Reading the interface between a minibinder and the protease Prp

The surface this binder covers on Prp, a ribosomal processing cysteine protease from a Clostridiales bacterium, is mostly helical, with nonpolar side chains interspersed among polar and charged ones. The binder lays two helices across it.

Target: MTKIKIFKNCDNIVGVECSGHTGYSNLGNDILCASLSSIVQACYLGLTRVLNIDAKLKRLDDDGYIKFELPKNIDETKLNQSQILFETLVESIKDLCKGYSKYISMEVIE

Starting binder, 72 residues: QSNKELAEALAEMFEFIAENFGKIYNKLKKEKEKNKGDSSKADEIEKDAKKFEKSFGRIAKRHAKAIEKLLS

Structure prediction before any mutation:
């Protein structure tokens, strides 16, 4: 199944990881993995392309793995801006999960 | 200004989502056509496509509301 990890530091979201299990899956699981990957990538692009936040991306396409993290030296203004994007990302994941609730887990890592 | 930049970032996010969800939807349509001779399987694929479309609608509404709030 697909796992979403939300990394927090002092009540701020600082990173997101999306991972799935390798193995045989049906069309529904392929749709879910592609959809989640697209939502996570979208947030990364909003941060990097528009807000000029130098987030670091790791991607392993064969495993459906994507992770990104905010830079450790991010200033407070950009950190606060990022939270608007992260909140939209988390809520969009929940909006997707309403159609696929038995196939997704989301967990906060402190 | 800060809110204008945030609205642009949310718009960029949604444009990327819409483009990729469009590709996923086209894959669902192709898969349904591939299984046209198996009505039970074609019906299951149609159910998945409708569920996917509803999810996209919720996400689109989410982004539109967030952008409206920033620009109000």

Every structure here is computed, and every verdict on binding is a prediction drawn from a modelled interface, not a measurement. Each round mutates the baseline, the best design so far. Mutated residues are the binder's; the partners they touch are Prp's.

Problem. Binder Glu31 rests against target Leu27. Does Glu31Leu gain or lose predicted affinity?

Solution. Neither, and the baseline stays. Leucine touches the same partner, as binder Asp48 now does too. A greasier side chain here apparently adds little.

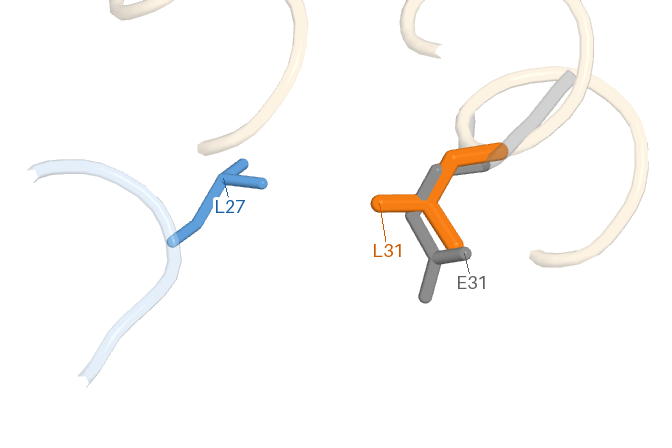
Glu31Leu beside target Leu27, with the old side chain gray, the new one orange and target residues blue. Throughout, dashed lines are the polar contacts of just the one model drawn; the discussion ignores those that don't recur across predictions.

Problem. Binder Arg62 forms salt bridges with target Glu91 and Asp95. Is Arg62Glu predicted to make a weaker binder?

Solution. Yes, far weaker, so it is dropped. Glu62 sits close to both acids, probably turning attraction into repulsion.

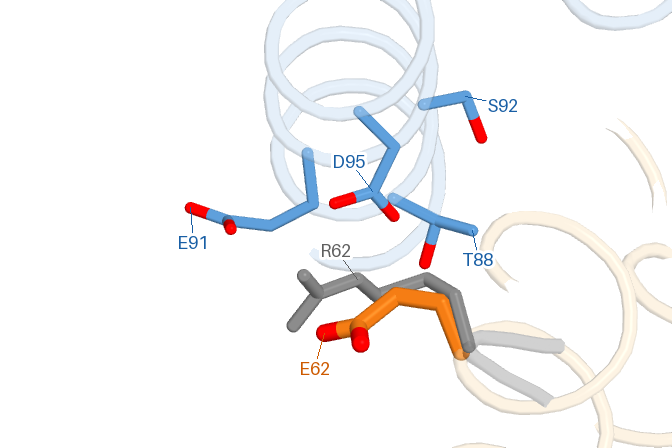
Arg62Glu with target Thr88, Glu91, Ser92 and Asp95.

Problem. Binder Leu10 touches Leu85 and Thr88; Phe16 touches Ser38, Gln41, Ala42 and Leu45; Asn20 touches Ser38. Do Leu10Tyr, Phe16Val and Asn20Ser tighten or loosen the modelled complex?

Solution. They loosen it greatly and are discarded. No reliable placement emerges. Crowding at position 10 or lost coverage at 16 is plausible, but the mutations cannot be separated.

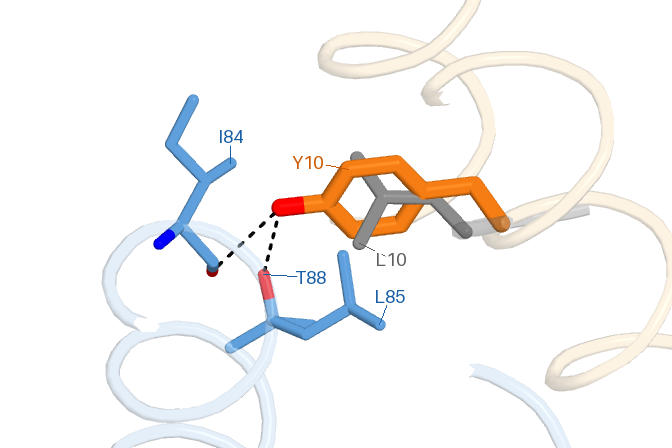
Leu10Tyr with target Ile84, Leu85 and Thr88.

Problem. Binder Leu28 lies against target Leu27 and Ile31. Does predicted affinity rise or fall with Leu28Tyr?

Solution. It holds level, and leucine stays. Tyrosine keeps both partners, suggesting room for a ring but no reward for it.

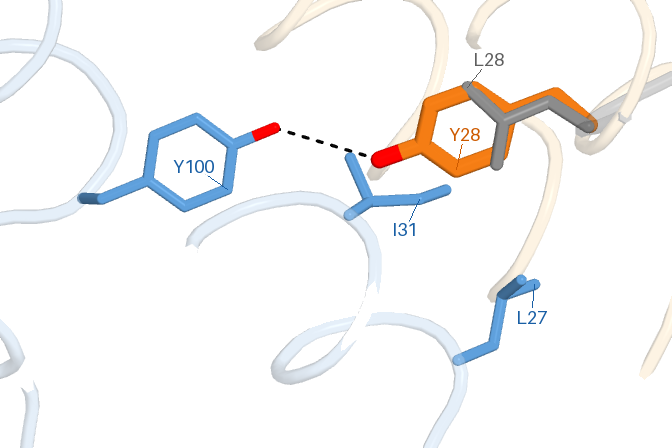
Leu28Tyr with target Leu27, Ile31 and Tyr100.

Problem. Binder Glu5 touches Leu51; Leu6 touches Leu51, Gln81 and Ile84; Phe21 touches Ser35, Ser38 and Ile39. Would Glu5His, Leu6Phe and Phe21Leu weaken predicted binding?

Solution. Yes, severely, and none is kept. The binder's position becomes uncertain, so contacts cannot tell us which mutation is responsible.

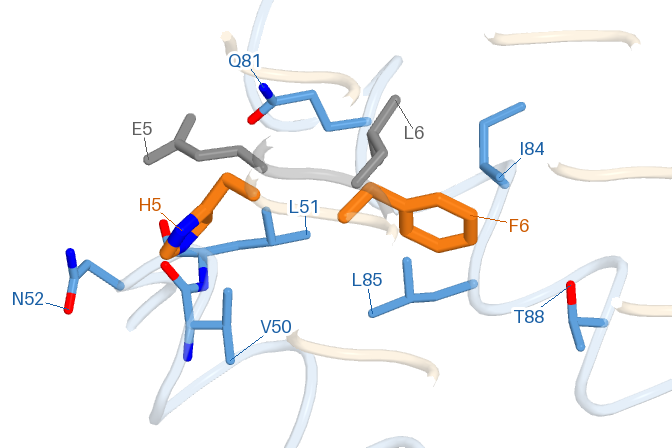
Leu6Phe and Glu5His, laid onto the earlier design's pose, near target Leu51, Gln81 and Ile84.

Problem. Binder Ala66 just grazes target Thr88. Does Ala66Val make the modelled complex tighter or looser?

Solution. Tighter, and this becomes the baseline. Valine brushes Ile84 as well as Thr88, while binder Glu31 leaves Leu27. The extra methyl groups may fill a small gap, though such light contacts explain the gain only partly.

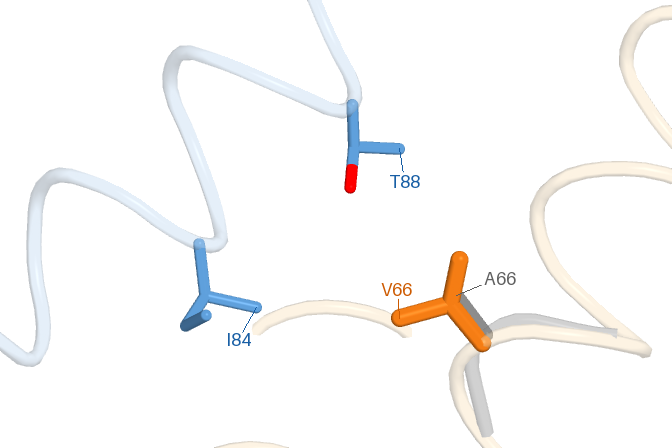
Ala66Val with target Ile84 and Thr88.

Problem. Binder Glu12 pairs with Arg49 and touches Val50; Ile24 meets Ile31, Ala34 and Ser35; Phe52 meets Ile31. Do Glu12Asp, Ile24Ala and Phe52Tyr gain or lose predicted affinity?

Solution. They lose a great deal and are dropped. Asp12 lacks the salt bridge, Ala24 retains only Ile31, and Tyr52 still meets Ile31. Thinner packing at 24 is a reasonable suspect, although it is not tested alone.

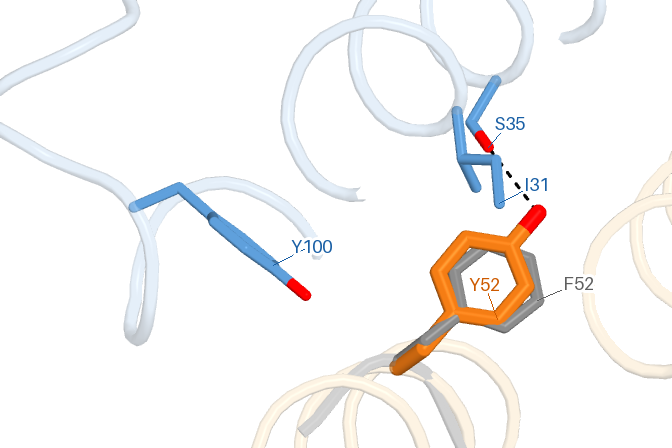
Phe52Tyr with target Ile31, Ser35 and Tyr100.

Problem. Binder Ser55 touches target Leu96 and hydrogen bonds to its backbone; binder Gln1 and Glu68 have no lasting partners. Do Gln1Ser, Ser55Ala and Glu68Ser give a weaker predicted binder?

Solution. No, an equivalent one, so the baseline stands. Ala55 still touches Leu96, joined by binder Phe21, and the new serines make no stable contact. The hydrogen bond appears dispensable.

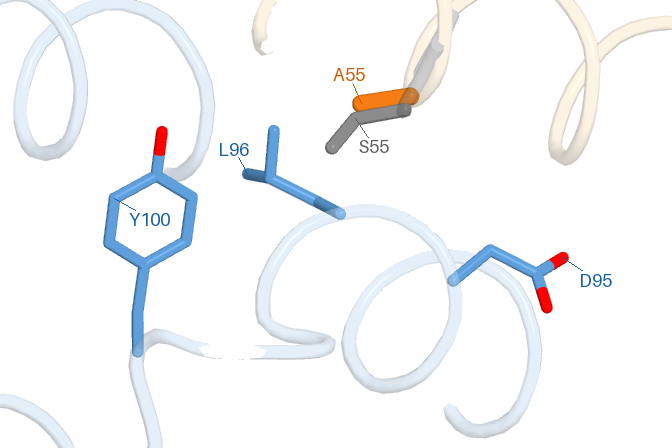
Ser55Ala with target Asp95, Leu96 and Tyr100.

Problem. Binder Leu6 nestles against Leu51, Gln81 and Ile84. In the model, does Leu6Ile tighten or loosen the complex?

Solution. Neither, and leucine stays. Binder positions 5 and 6 both lose Leu51, while binder Ser2 and Glu5 gain hydrogen bonds to Gln81, perhaps compensating.

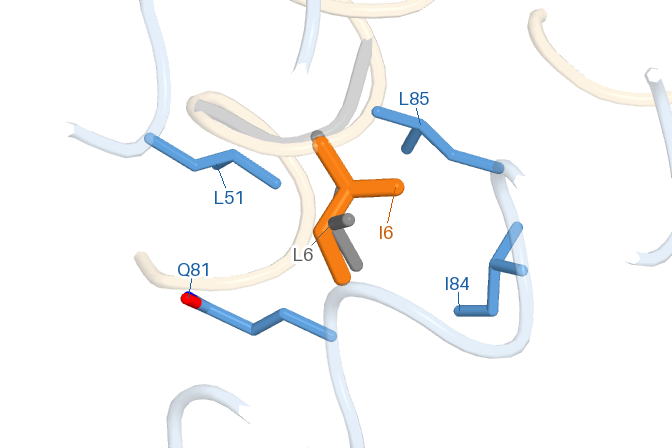
Leu6Ile with target Leu51, Gln81, Ile84 and Leu85.

Problem. Binder Lys27 has no consistent target contact. Does Lys27Ile raise or lower predicted affinity?

Solution. It makes no real difference and is not kept. Isoleucine only skims target Leu27 and Ile31, probably burying too little to matter.

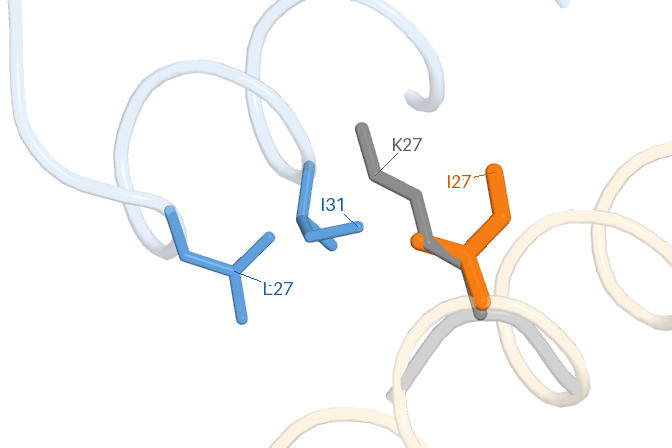
Lys27Ile with target Leu27 and Ile31.

Problem. Binder Met13 contacts Ala42, Cys43 and Leu85; Leu28 contacts Leu27 and Ile31; His63 contacts Thr88. Is binding predicted to weaken with Met13Tyr, Leu28Tyr and His63Ser?

Solution. Yes, greatly, and the set is rejected. The model finds no dependable arrangement. Since Leu28Tyr alone was tolerated earlier, suspicion falls on the bulky, hydroxyl-bearing ring at 13 or the shortened side chain at 63.

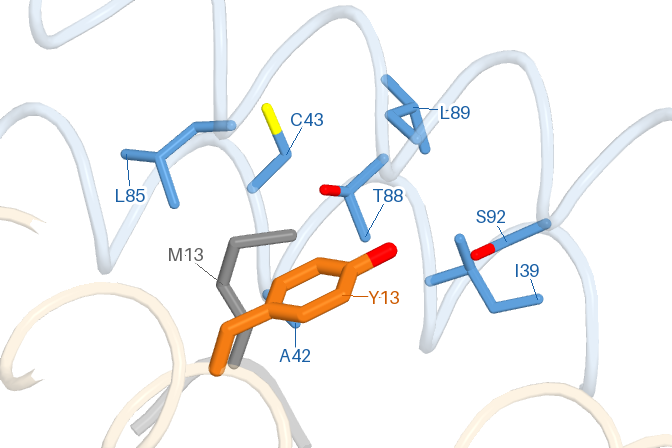
Met13Tyr with target Ala42, Cys43, Leu85 and their neighbours.

Problem. Binder Phe21 meets Ser35, Ser38 and Ile39; Lys51 meets Gly99 and Tyr100; Arg62 touches Glu91 and pairs with Asp95. Do Phe21Met, Lys51Ser and Arg62Lys tighten or loosen the computed complex?

Solution. They loosen it sharply and are dropped. Met21 loses Ser38, Ser51 only grazes Tyr100, and Lys62 loses the salt bridge, which binder Arg58 takes up. Positive charge alone may not replace arginine's reach and shape, but the blame could lie elsewhere.

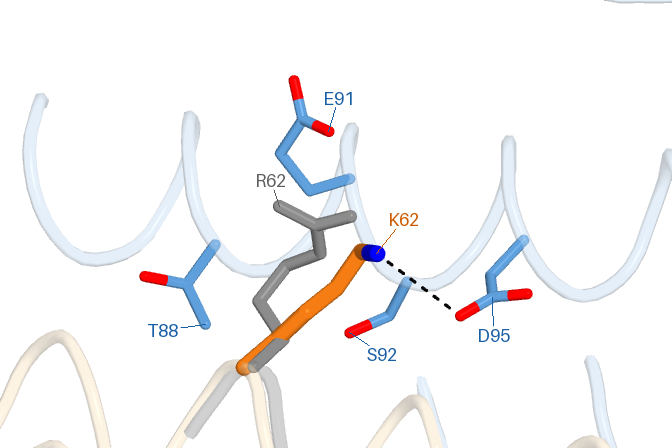
Arg62Lys with target Thr88, Glu91, Ser92 and Asp95.

Problem. Binder Leu10 touches Thr88; Met13 touches Ala42, Cys43 and Leu85; Arg62 engages Glu91 and Asp95. Do Leu10His, Met13Phe and Arg62His gain or lose predicted affinity?

Solution. They lose heavily, and the baseline stands. His10 adds Leu85 and a hydrogen bond to Thr88, and Phe13 reaches Thr88 and Leu89, yet His62 lacks the salt bridge, which again passes to binder Arg58. That loss or crowding by the rings may outweigh the new contacts.

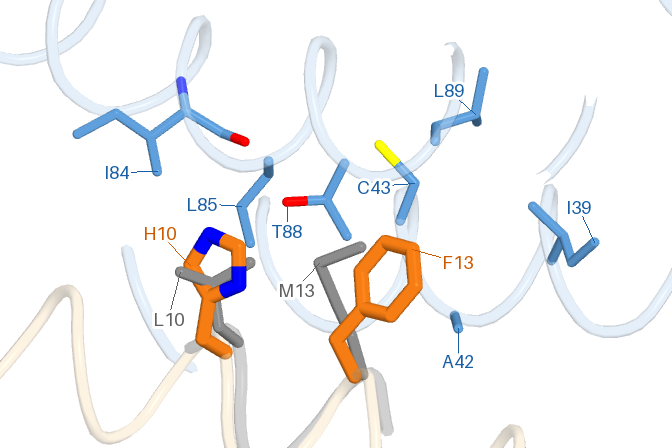
Met13Phe and Leu10His with target Ala42, Cys43, Leu85, Thr88 and Leu89.

Problem. Binder His63 leans on target Thr88. Does His63Tyr make the predicted binding weaker?

Solution. Not weaker, just equivalent, so histidine stays. Tyrosine leans on Thr88 too, and either ring seems to serve.

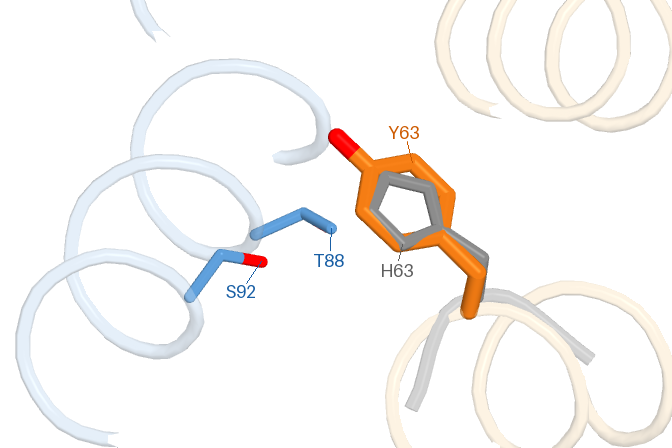
His63Tyr with target Thr88 and Ser92.

Problem. Binder Ala9 sits among Gly46, Val50, Leu51 and Leu85. In the model, does Ala9Gly tighten or loosen the complex?

Solution. It loosens it greatly, and alanine stays. Glycine merely brushes Gly46 and Val50, and binder Glu5 loses Leu51. Removing the methyl probably leaves a cavity, and glycine also tends to destabilize helices.

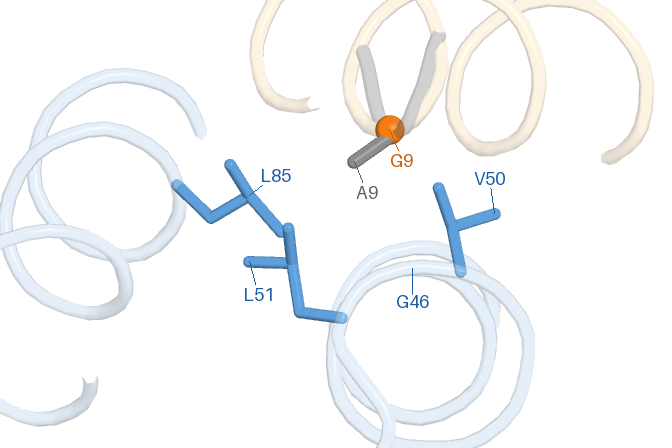
Ala9Gly with target Gly46, Val50, Leu51 and Leu85.

Problem. Binder Glu5 lies against target Leu51. Does predicted affinity go up or down with Glu5Ile?

Solution. Neither, and the mutation is set aside. Isoleucine keeps Leu51 while binder Leu6 loses Ile84, so any nonpolar benefit may be cancelled.

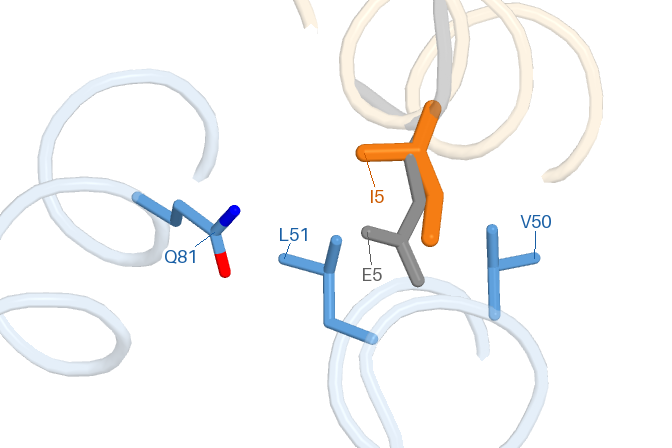
Glu5Ile with target Val50, Leu51 and Gln81.

Problem. Binder Lys51 runs along target Gly99 and Tyr100. Should we expect a weaker binder from Lys51Ala?

Solution. No, predicted binding is about equal, and the baseline stays. Alanine hardly reaches Tyr100, so lysine's contacts seem to contribute little. This shifts suspicion for the earlier Lys51Ser combination toward positions 21 and 62.

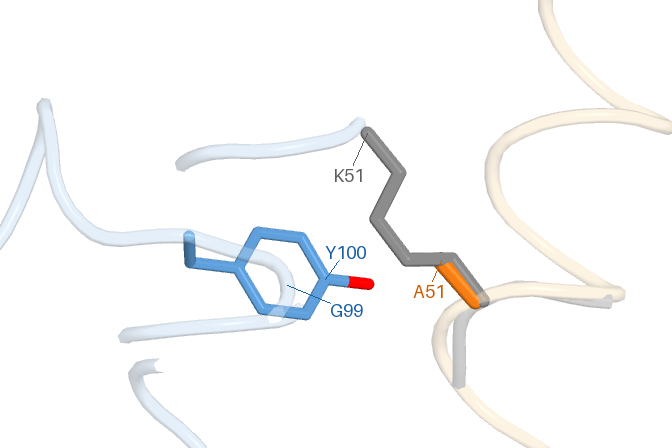
Lys51Ala with target Gly99 and Tyr100.

Problem. Binder Glu12 pairs with Arg49 and touches Val50, Asp48 skims Tyr100, and His63 meets Thr88. Do Glu12Val, Asp48Met and His63Tyr tighten or loosen the modelled complex?

Solution. They tighten it, and all enter the baseline. Val12 keeps Val50 without the salt bridge, Met48 settles against Leu27 and Gly28, and Tyr63 keeps Thr88. Elsewhere, binder Glu8 reaches Val50, Lys27 pairs with Asp30, and Glu31 regains Leu27. Since His63Tyr alone was neutral, nonpolar packing at 12 or 48 is the likelier cause, though neither is isolated.

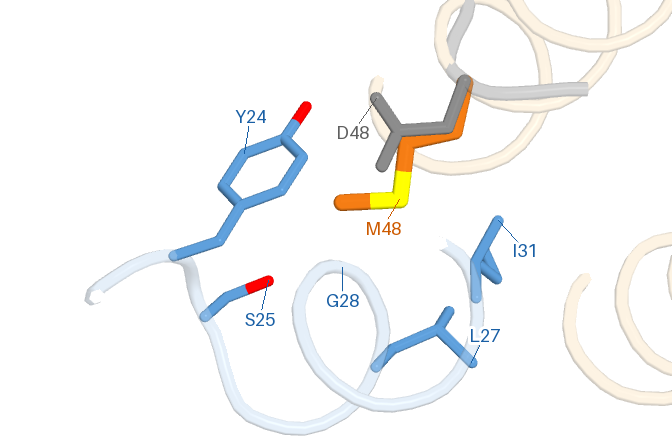
Asp48Met with target Tyr24, Ser25, Leu27, Gly28 and Ile31.

Problem. Binder Glu5 now touches Leu51 and hydrogen bonds to Gln81. Does Glu5Phe gain or lose predicted affinity?

Solution. Neither, and glutamate stays. The ring covers Val50 and Leu51, but the hydrogen bond goes and binder Leu6 loses Ile84, apparently an even trade.

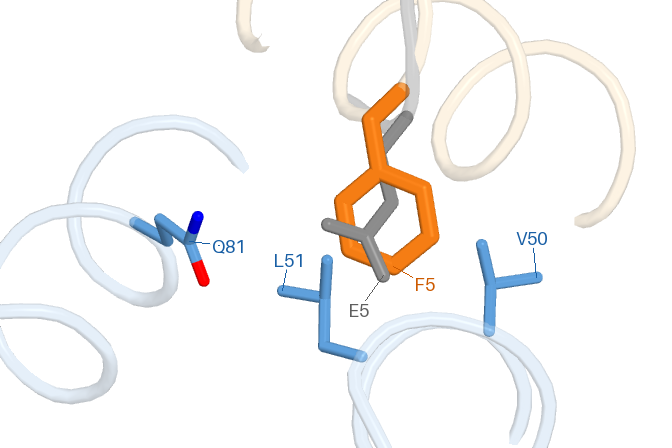
Glu5Phe with target Val50, Leu51 and Gln81.

The best design overall carries Glu12Val, Asp48Met, His63Tyr and Ala66Val, and is predicted to bind better than the start, with a confidently modelled interface.

Final binder: QSNKELAEALAVMFEFIAENFGKIYNKLKKEKEKNKGDSSKADEIEKMAKKFEKSFGRIAKRYAKVIEKLLS

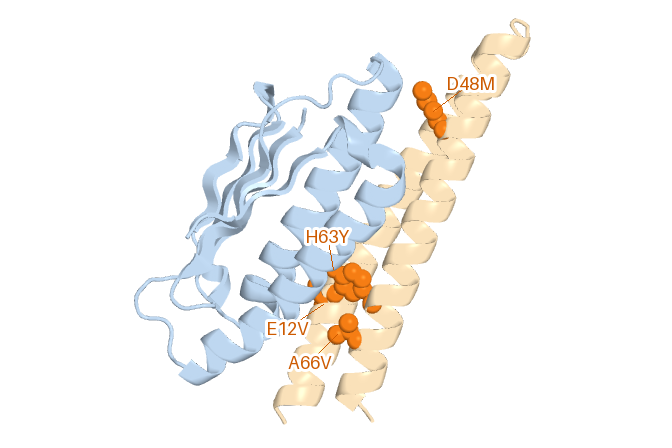
The whole final complex, with the target pale blue, the binder pale orange and side chains that differ from the start as orange spheres.

What, then, does this target want? The predictions favor a closely fitted nonpolar face on the binder's first helix. Ala9 has the clearest support, with its methyl tucked among target Val50, Leu51 and Leu85. Binder Leu10, Met13, Phe16, Phe21 and Ile24 also seem worth preserving, although they were changed only in combinations. On the second helix, the predictions favor Arg62 facing target Glu91 and Asp95.

Predicted gains come with modest nonpolar additions: binder Val66 near Ile84 and Thr88, and the set placing Val12 against Val50 and Met48 against Leu27. Binder positions 5, 27, 28, 31, 51 and 55 tolerate the substitutions that were tested apart from damaging combinations, and 63 accepts histidine or tyrosine. Avoid glycine at 9 and an acid at 62, and be wary of rings at 10 and 13 or smaller side chains at 16, 21 and 24.